User: The target is a DUF4376 domain-containing protein from Bacteroidota, possibly just one domain of it.

Target sequence: MAENYIQYADGYQKDNIVEQDIAKAISDIQFMDDEHGAFWVSVITDDENVIEVNKDLSLSVIFEEQETKYQAGDWKEVAELYKLLLLEKFDEIALRIN

Starting minibinder sequence: SAEEIAEEALRELRELIRLLEEAGDEFSLQFARLAYEWYRENRGNLRSAPLRVARQLRYIERYLDPDEAEAREAIQRIIRRLSQ

Reply: All structures and binding effects discussed here are model predictions, not experimental findings.

User: Assume the binder's Leu51 changes to Ile, Arg52 to Phe and Arg55 to Asn. Is binding predicted to drop?

Reply: Yes, sharply, and the mutant has no reliable docked position. All three sites are on helix 3. Leu51 only grazes the target, but Arg52 forms salt bridges with the target's Glu3 and Asp15, and Arg55 with its Glu48. Losing both positive charges probably matters, though the effects can't be separated here. The starting design remains the parent sequence, the best so far, on which each mutant is built.

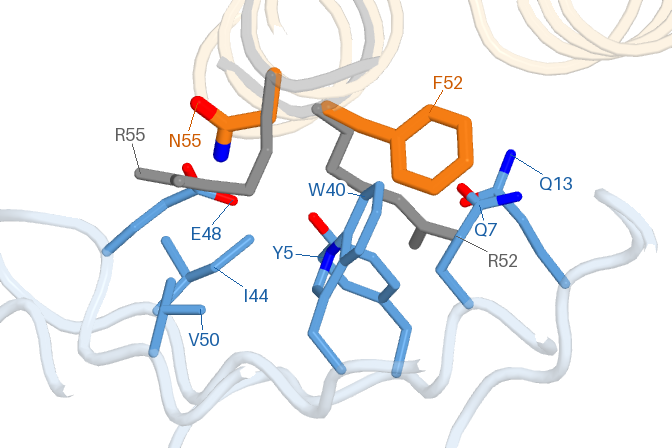
Arg52 to Phe and Arg55 to Asn, overlaid on the parent's pose, with old side chains gray, new ones orange and target residues, including Tyr5, Trp40 and Glu48, blue. Only one of the repeated predictions is pictured each time, with dashes for its possible hydrogen bonds; the text follows the consensus of the predictions, so the two can differ.

User: True or false: with only Arg52 to Leu, the binder no longer binds as well as the parent sequence.

Reply: True, predicted binding is far weaker, again without a dependable pose. Besides its salt bridges, Arg52 hydrogen-bonds to the target's Gln13 and lies against its Tyr5 and Ile44. Leucine could offer hydrophobic contact but no polar interactions, so those appear essential.

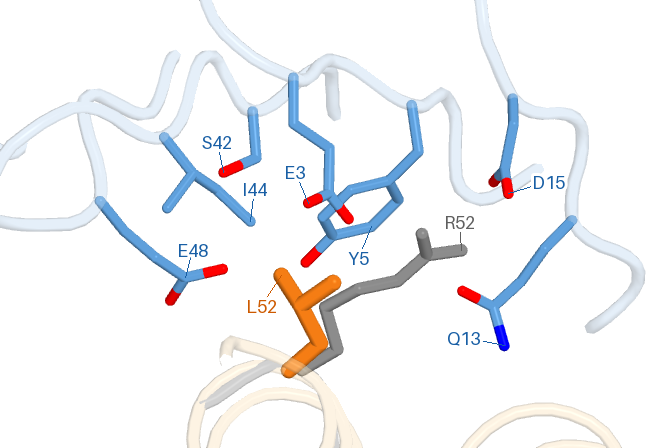
Arg52 to Leu, overlaid on the parent's pose, near the target's Glu3, Tyr5, Gln13 and Asp15.

User: Does Ile78 to Leu favour binding or disfavour it?

Reply: Neither, the prediction suggests. This helix 4 position makes no lasting target contact with either side chain. The binder's Arg47 loses its salt bridge to the target's Asp46, apparently at little cost. The parent sequence stays.

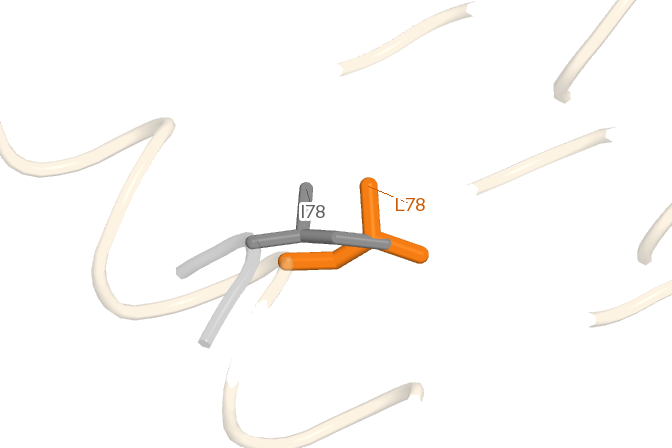
Ile78 to Leu, with no target residue near enough to draw.

User: Determine whether a mutant with Trp38 to Leu, Ser48 to Phe and Leu51 to Arg retains, exceeds or falls short of the parent's binding.

Reply: It is predicted to fall short. On helix 2, Leu38 hardly reaches the target's Gln13, where tryptophan rested. Phe48 gives up serine's hydrogen bond to the target's Glu3 and lies against Tyr5 and Ile44. Arg51 gains a salt bridge to the target's Asp47, but the binder's Arg52 loses its own to Glu3. No single change can be blamed.

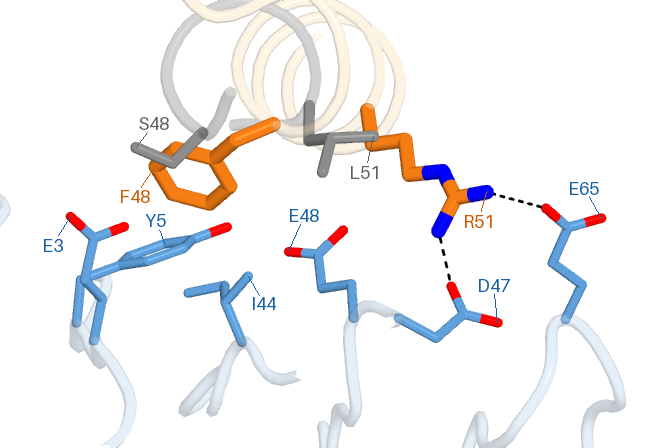
Ser48 to Phe and Leu51 to Arg, near the target's Glu3, Tyr5, Ile44 and Asp47.

User: Suppose Leu51 changes to Tyr. Is binding predicted to drop?

Reply: Yes. Tyrosine settles against the target's Glu48, which leucine only brushed, and the binder's Arg62 gains a hydrogen bond to the target's Asn54. However, the salt bridge from Arg52 to the target's Glu3 disappears, which may outweigh those gains.

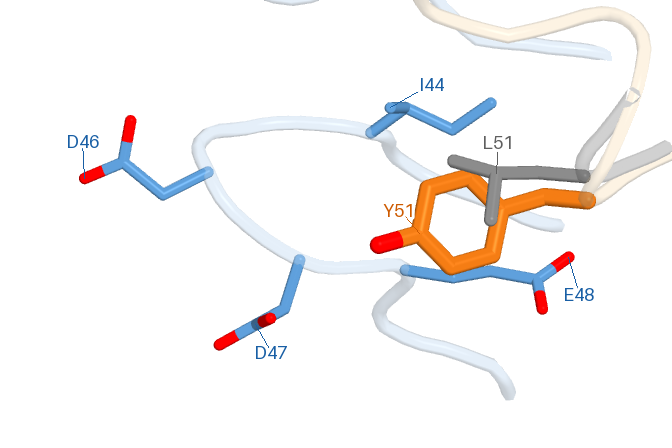
Leu51 to Tyr, near the target's Ile44, Asp46, Asp47 and Glu48.

User: True or false: with Leu34 to Phe, Leu51 to Arg and Arg52 to Asn, the binder binds less well than the parent.

Reply: True, much less well in the model. Phe34, on helix 2, covers the target's Gly11 and Tyr12 as leucine did, while Arg51 only skims the acidic stretch from Asp46 to Glu48. Asn52 keeps the hydrogen bond to the target's Gln13 but neither salt bridge. Given the leucine result at 52, that lost charge is the likeliest cause.

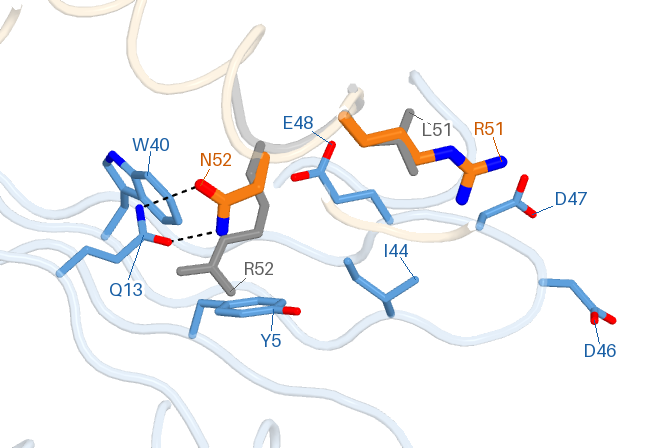
Arg52 to Asn and Leu51 to Arg, near the target's Gln13, Asp46, Asp47 and Glu48.

User: Do Leu34 to Gln, Arg47 to Glu and Arg62 to His together favour binding or disfavour it?

Reply: They strongly disfavour it, by prediction. Gln34 loses leucine's snug fit against the target's Gly11 and Tyr12. Glu47, in a loop, no longer engages the target's Thr45 backbone or Asp46, and His62, on helix 3, loses arginine's salt bridge to the target's Glu52. Any of these could contribute, and the lower positive charge probably suits this acidic surface poorly.

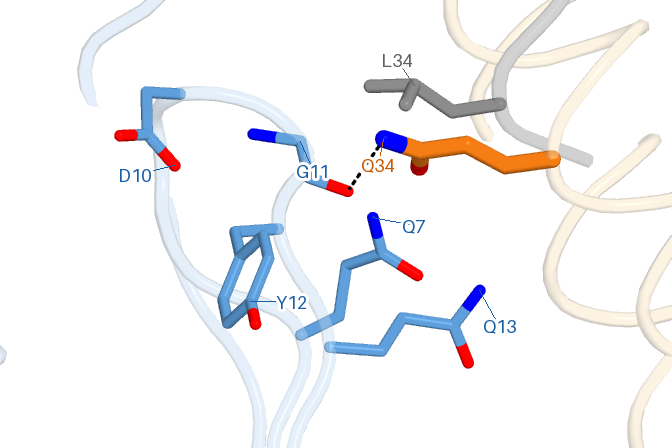
Leu34 to Gln, near the target's Gln7, Gly11 and Tyr12.

User: Determine whether the Arg55 to Trp mutant retains, exceeds or falls short of the parent's binding.

Reply: It falls far short in the prediction. Arginine lies along the target's Trp40 and Val50 and pairs its charged tip with Glu48. Tryptophan touches these and also Ile62, but cannot form the salt bridge. Helix 2 also loses contact with the target's Tyr12 and Gln13, so the ring may disturb the wider fit.

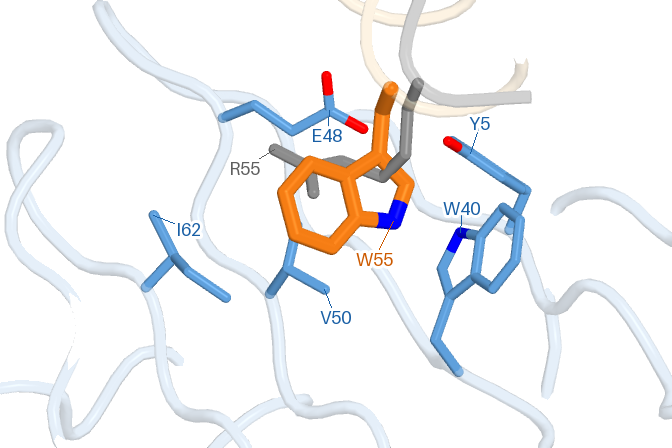
Arg55 to Trp, near the target's Trp40, Glu48, Val50 and Ile62.

User: Assume Leu51 changes to Lys. Is binding predicted to drop?

Reply: No, it's predicted to rise, and this mutant becomes the parent sequence. Lysine only brushes the target's Glu48, so direct contacts explain little. Its charge may suit the nearby acidic residues; arginine here was only tested alongside other changes. Elsewhere, the binder's Phe31 and Gln56 now nestle against the target's Gln7, while Arg47 lets go of Thr45 and Asp46 on the target.

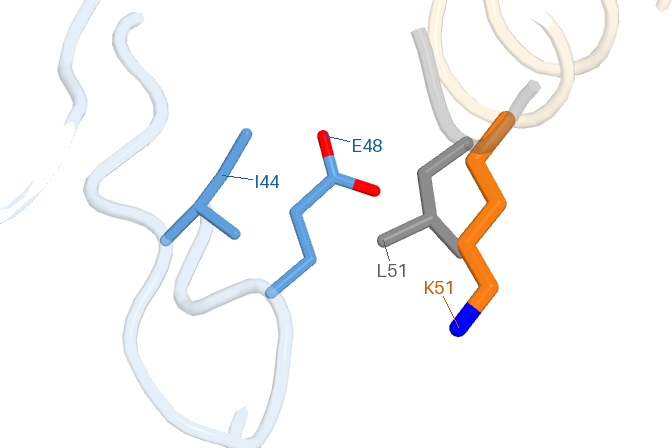
Leu51 to Lys, beside the target's Ile44 and Glu48.

User: True or false: with Gln30 to Arg, Phe31 to Gln and Tyr63 to His, the binder no longer matches the parent.

Reply: True, it is predicted to bind less well. On helix 2, Arg30 loses glutamine's hydrogen bond to the backbone of the target's Asp10, and Gln31 makes only glancing contact where phenylalanine covered Gln7, Asp10 and Gly11. On helix 3, His63 trades contact with the target's His36 for a hydrogen bond to the Glu35 backbone. The looser grip of helix 2 plausibly dominates.

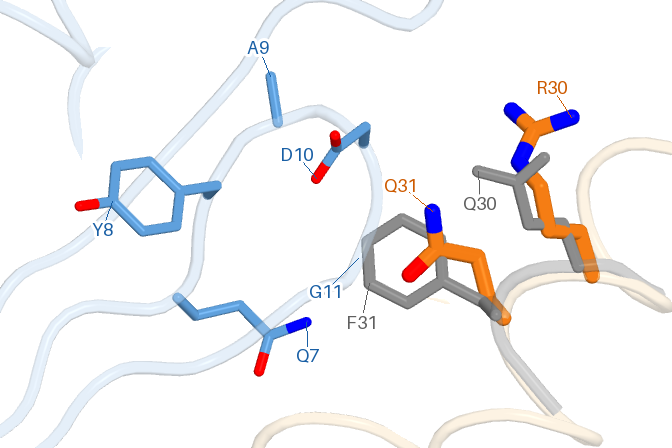
Phe31 to Gln and Gln30 to Arg, near the target's Gln7, Ala9, Asp10 and Gly11.

User: Does Arg55 to Met favour binding or disfavour it?

Reply: It heavily disfavours predicted binding. Methionine still rests on the target's Trp40 and Val50, but the Glu48 salt bridge is gone and helix 2 again sheds contacts. Both methionine and tryptophan keep the hydrophobic contact and fare badly, which points to a need for the charge.

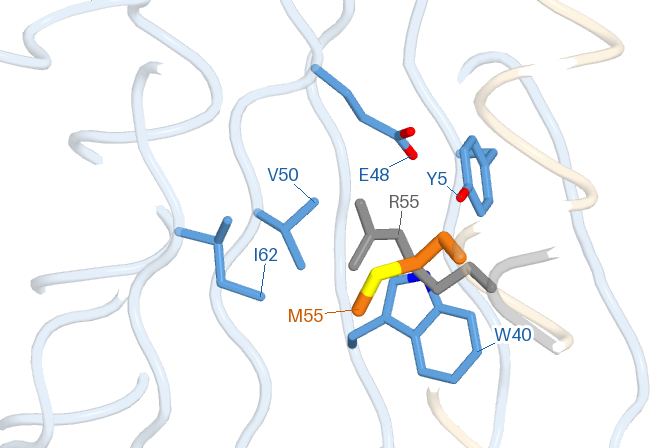
Arg55 to Met, near the target's Trp40, Glu48 and Val50.

User: Determine whether Gln56 to Phe retains, exceeds or falls short of the parent's binding.

Reply: It is predicted to fall far short. From helix 3, Gln56 hydrogen-bonds to the target's Gln7 and Gln13. Phenylalanine lies against both and Gly11 but cannot make those bonds, and the binder's Arg52 loses its link to the target's Glu3. A bulky nonpolar ring seems ill suited to this polar spot.

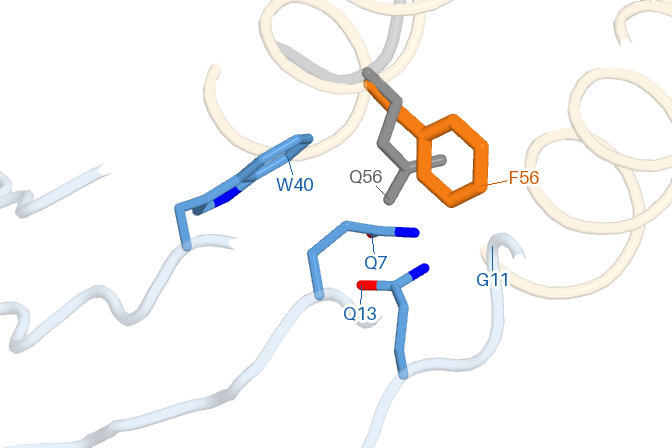
Gln56 to Phe, near the target's Gln7, Gly11 and Gln13.

User: Suppose Ser48 changes to Ala. Is binding predicted to drop?

Reply: Yes. Removing the hydroxyl on this helix 3 residue ends its hydrogen bond to the target's Glu3, and alanine scarcely contacts Glu3 or Ile44. The binder's Arg52 loses Glu3 too, suggesting that serine helps hold the glutamate in place.

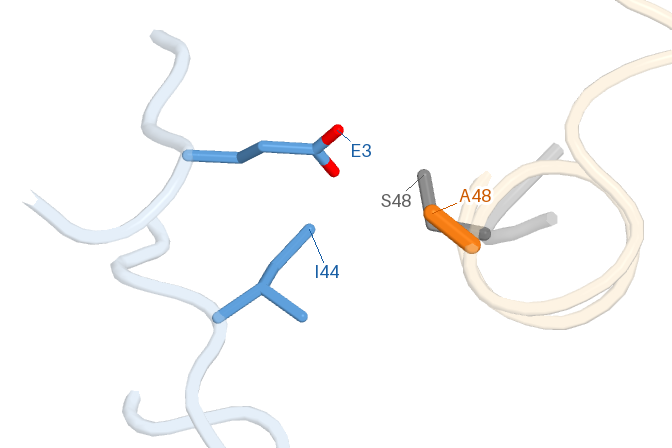
Ser48 to Ala, beside the target's Glu3 and Ile44.

User: True or false: with Tyr59 to Trp, the binder binds less well than the parent.

Reply: True, according to the model. Tyr59, on helix 3, sits on the target's Ala38 and Trp40 and hydrogen-bonds to the His36 backbone. Tryptophan keeps the packing and reaches the target's Glu52, but lacks that bond. Other binder residues lose contact with the target's Glu3, Gln7 and Gln13, so the larger ring may shift the binder.

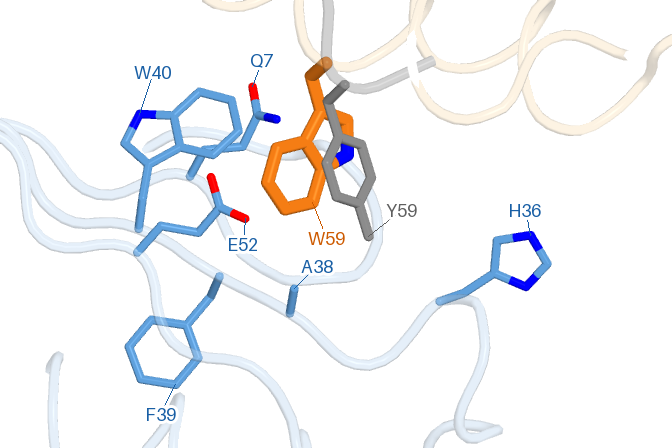
Tyr59 to Trp, near the target's His36, Ala38, Trp40 and Glu52.

User: Does Tyr59 to Phe favour binding or disfavour it?

Reply: It is predicted to favour it, giving a new parent sequence. Phenylalanine stays on the target's Trp40 without bonding to His36, so that bond looks dispensable, and size better explains tryptophan's result. The binder's Arg52 and Arg55 gain contact with the target's Ile44 and Glu48 respectively, though contacts with its Gln7 lapse. The smaller ring may let helix 3 seat better.

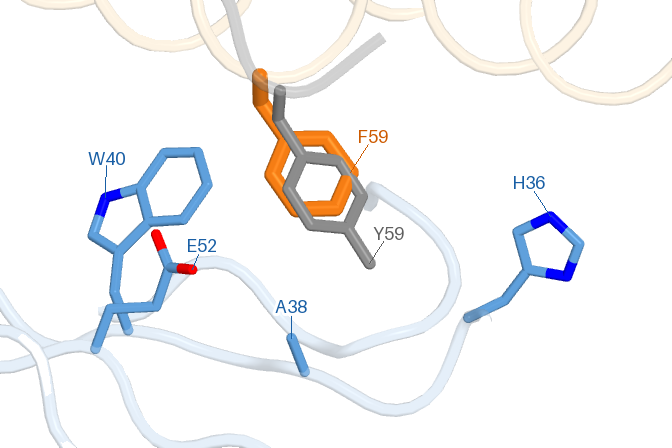
Tyr59 to Phe, near the target's His36, Ala38 and Trp40.

User: Determine whether a mutant with Phe31 to Trp, Ala54 to Arg and Tyr63 to Lys retains, exceeds or falls short of the parent's binding.

Reply: It is predicted to exceed it, and all three changes are kept. Where phenylalanine covered the target's Asp10 and Gly11, Trp31 also reaches Gln7, Ala9 and Trp40, and hydrogen-bonds to the Ala9 backbone. Lys63 leans on the target's His36 and bonds to the Glu35 backbone, both of which tyrosine only grazed. Arg54, on helix 3, makes no consistent target contact, and the binder's Gln56 regains its bond to the target's Gln7. The gain can't be assigned to any one change.

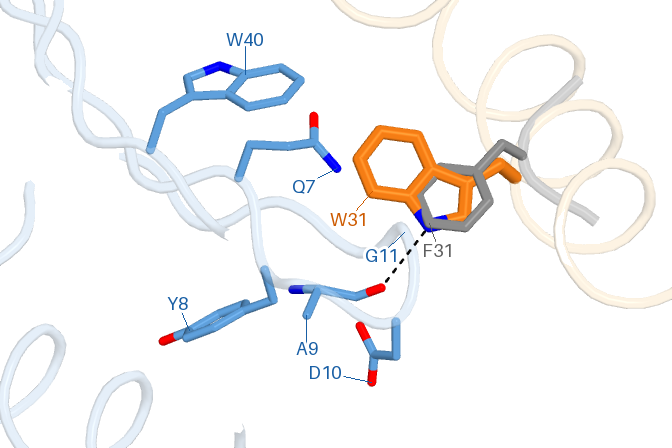
Phe31 to Trp, near the target's Gln7, Ala9, Asp10, Gly11 and Trp40.

User: Which design is best overall, and what does this target want?

Reply: That last mutant is best, with a confidently modelled interface and far better predicted binding than the start. It carries Phe31 to Trp, Leu51 to Lys, Ala54 to Arg, Tyr59 to Phe and Tyr63 to Lys.

Final sequence: SAEEIAEEALRELRELIRLLEEAGDEFSLQWARLAYEWYRENRGNLRSAPKRVRRQLRFIERKLDPDEAEAREAIQRIIRRLSQ

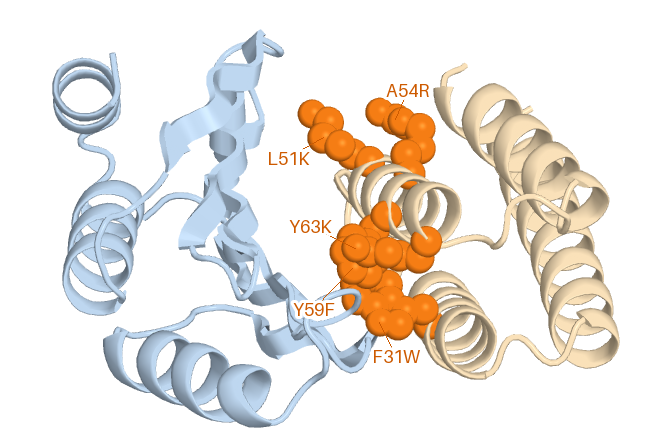
The final complex, with the target pale blue, the binder pale orange and side chains that differ from the start as orange spheres.

The predictions favour a positively charged helix 3, above all Arg52 facing the target's Glu3 and Asp15, and Arg55 facing its Glu48. They also favour lysine at binder position 51, a hydroxyl at 48 for the target's Glu3, glutamine at 56 near its Gln7, and phenylalanine at 59 on its Trp40.

Support is less direct, coming from combined changes, for an aromatic at binder position 31 and a hydrophobic residue at 34 over the target's Gln7 to Tyr12 stretch. The same holds for the binder's Gln30, Trp38, Arg62 and Lys63.

The predictions argue against uncharged replacements at binder positions 52 and 55, and against tyrosine at 51, phenylalanine at 56 or tryptophan at 59, where extra packing does not make up for what is lost.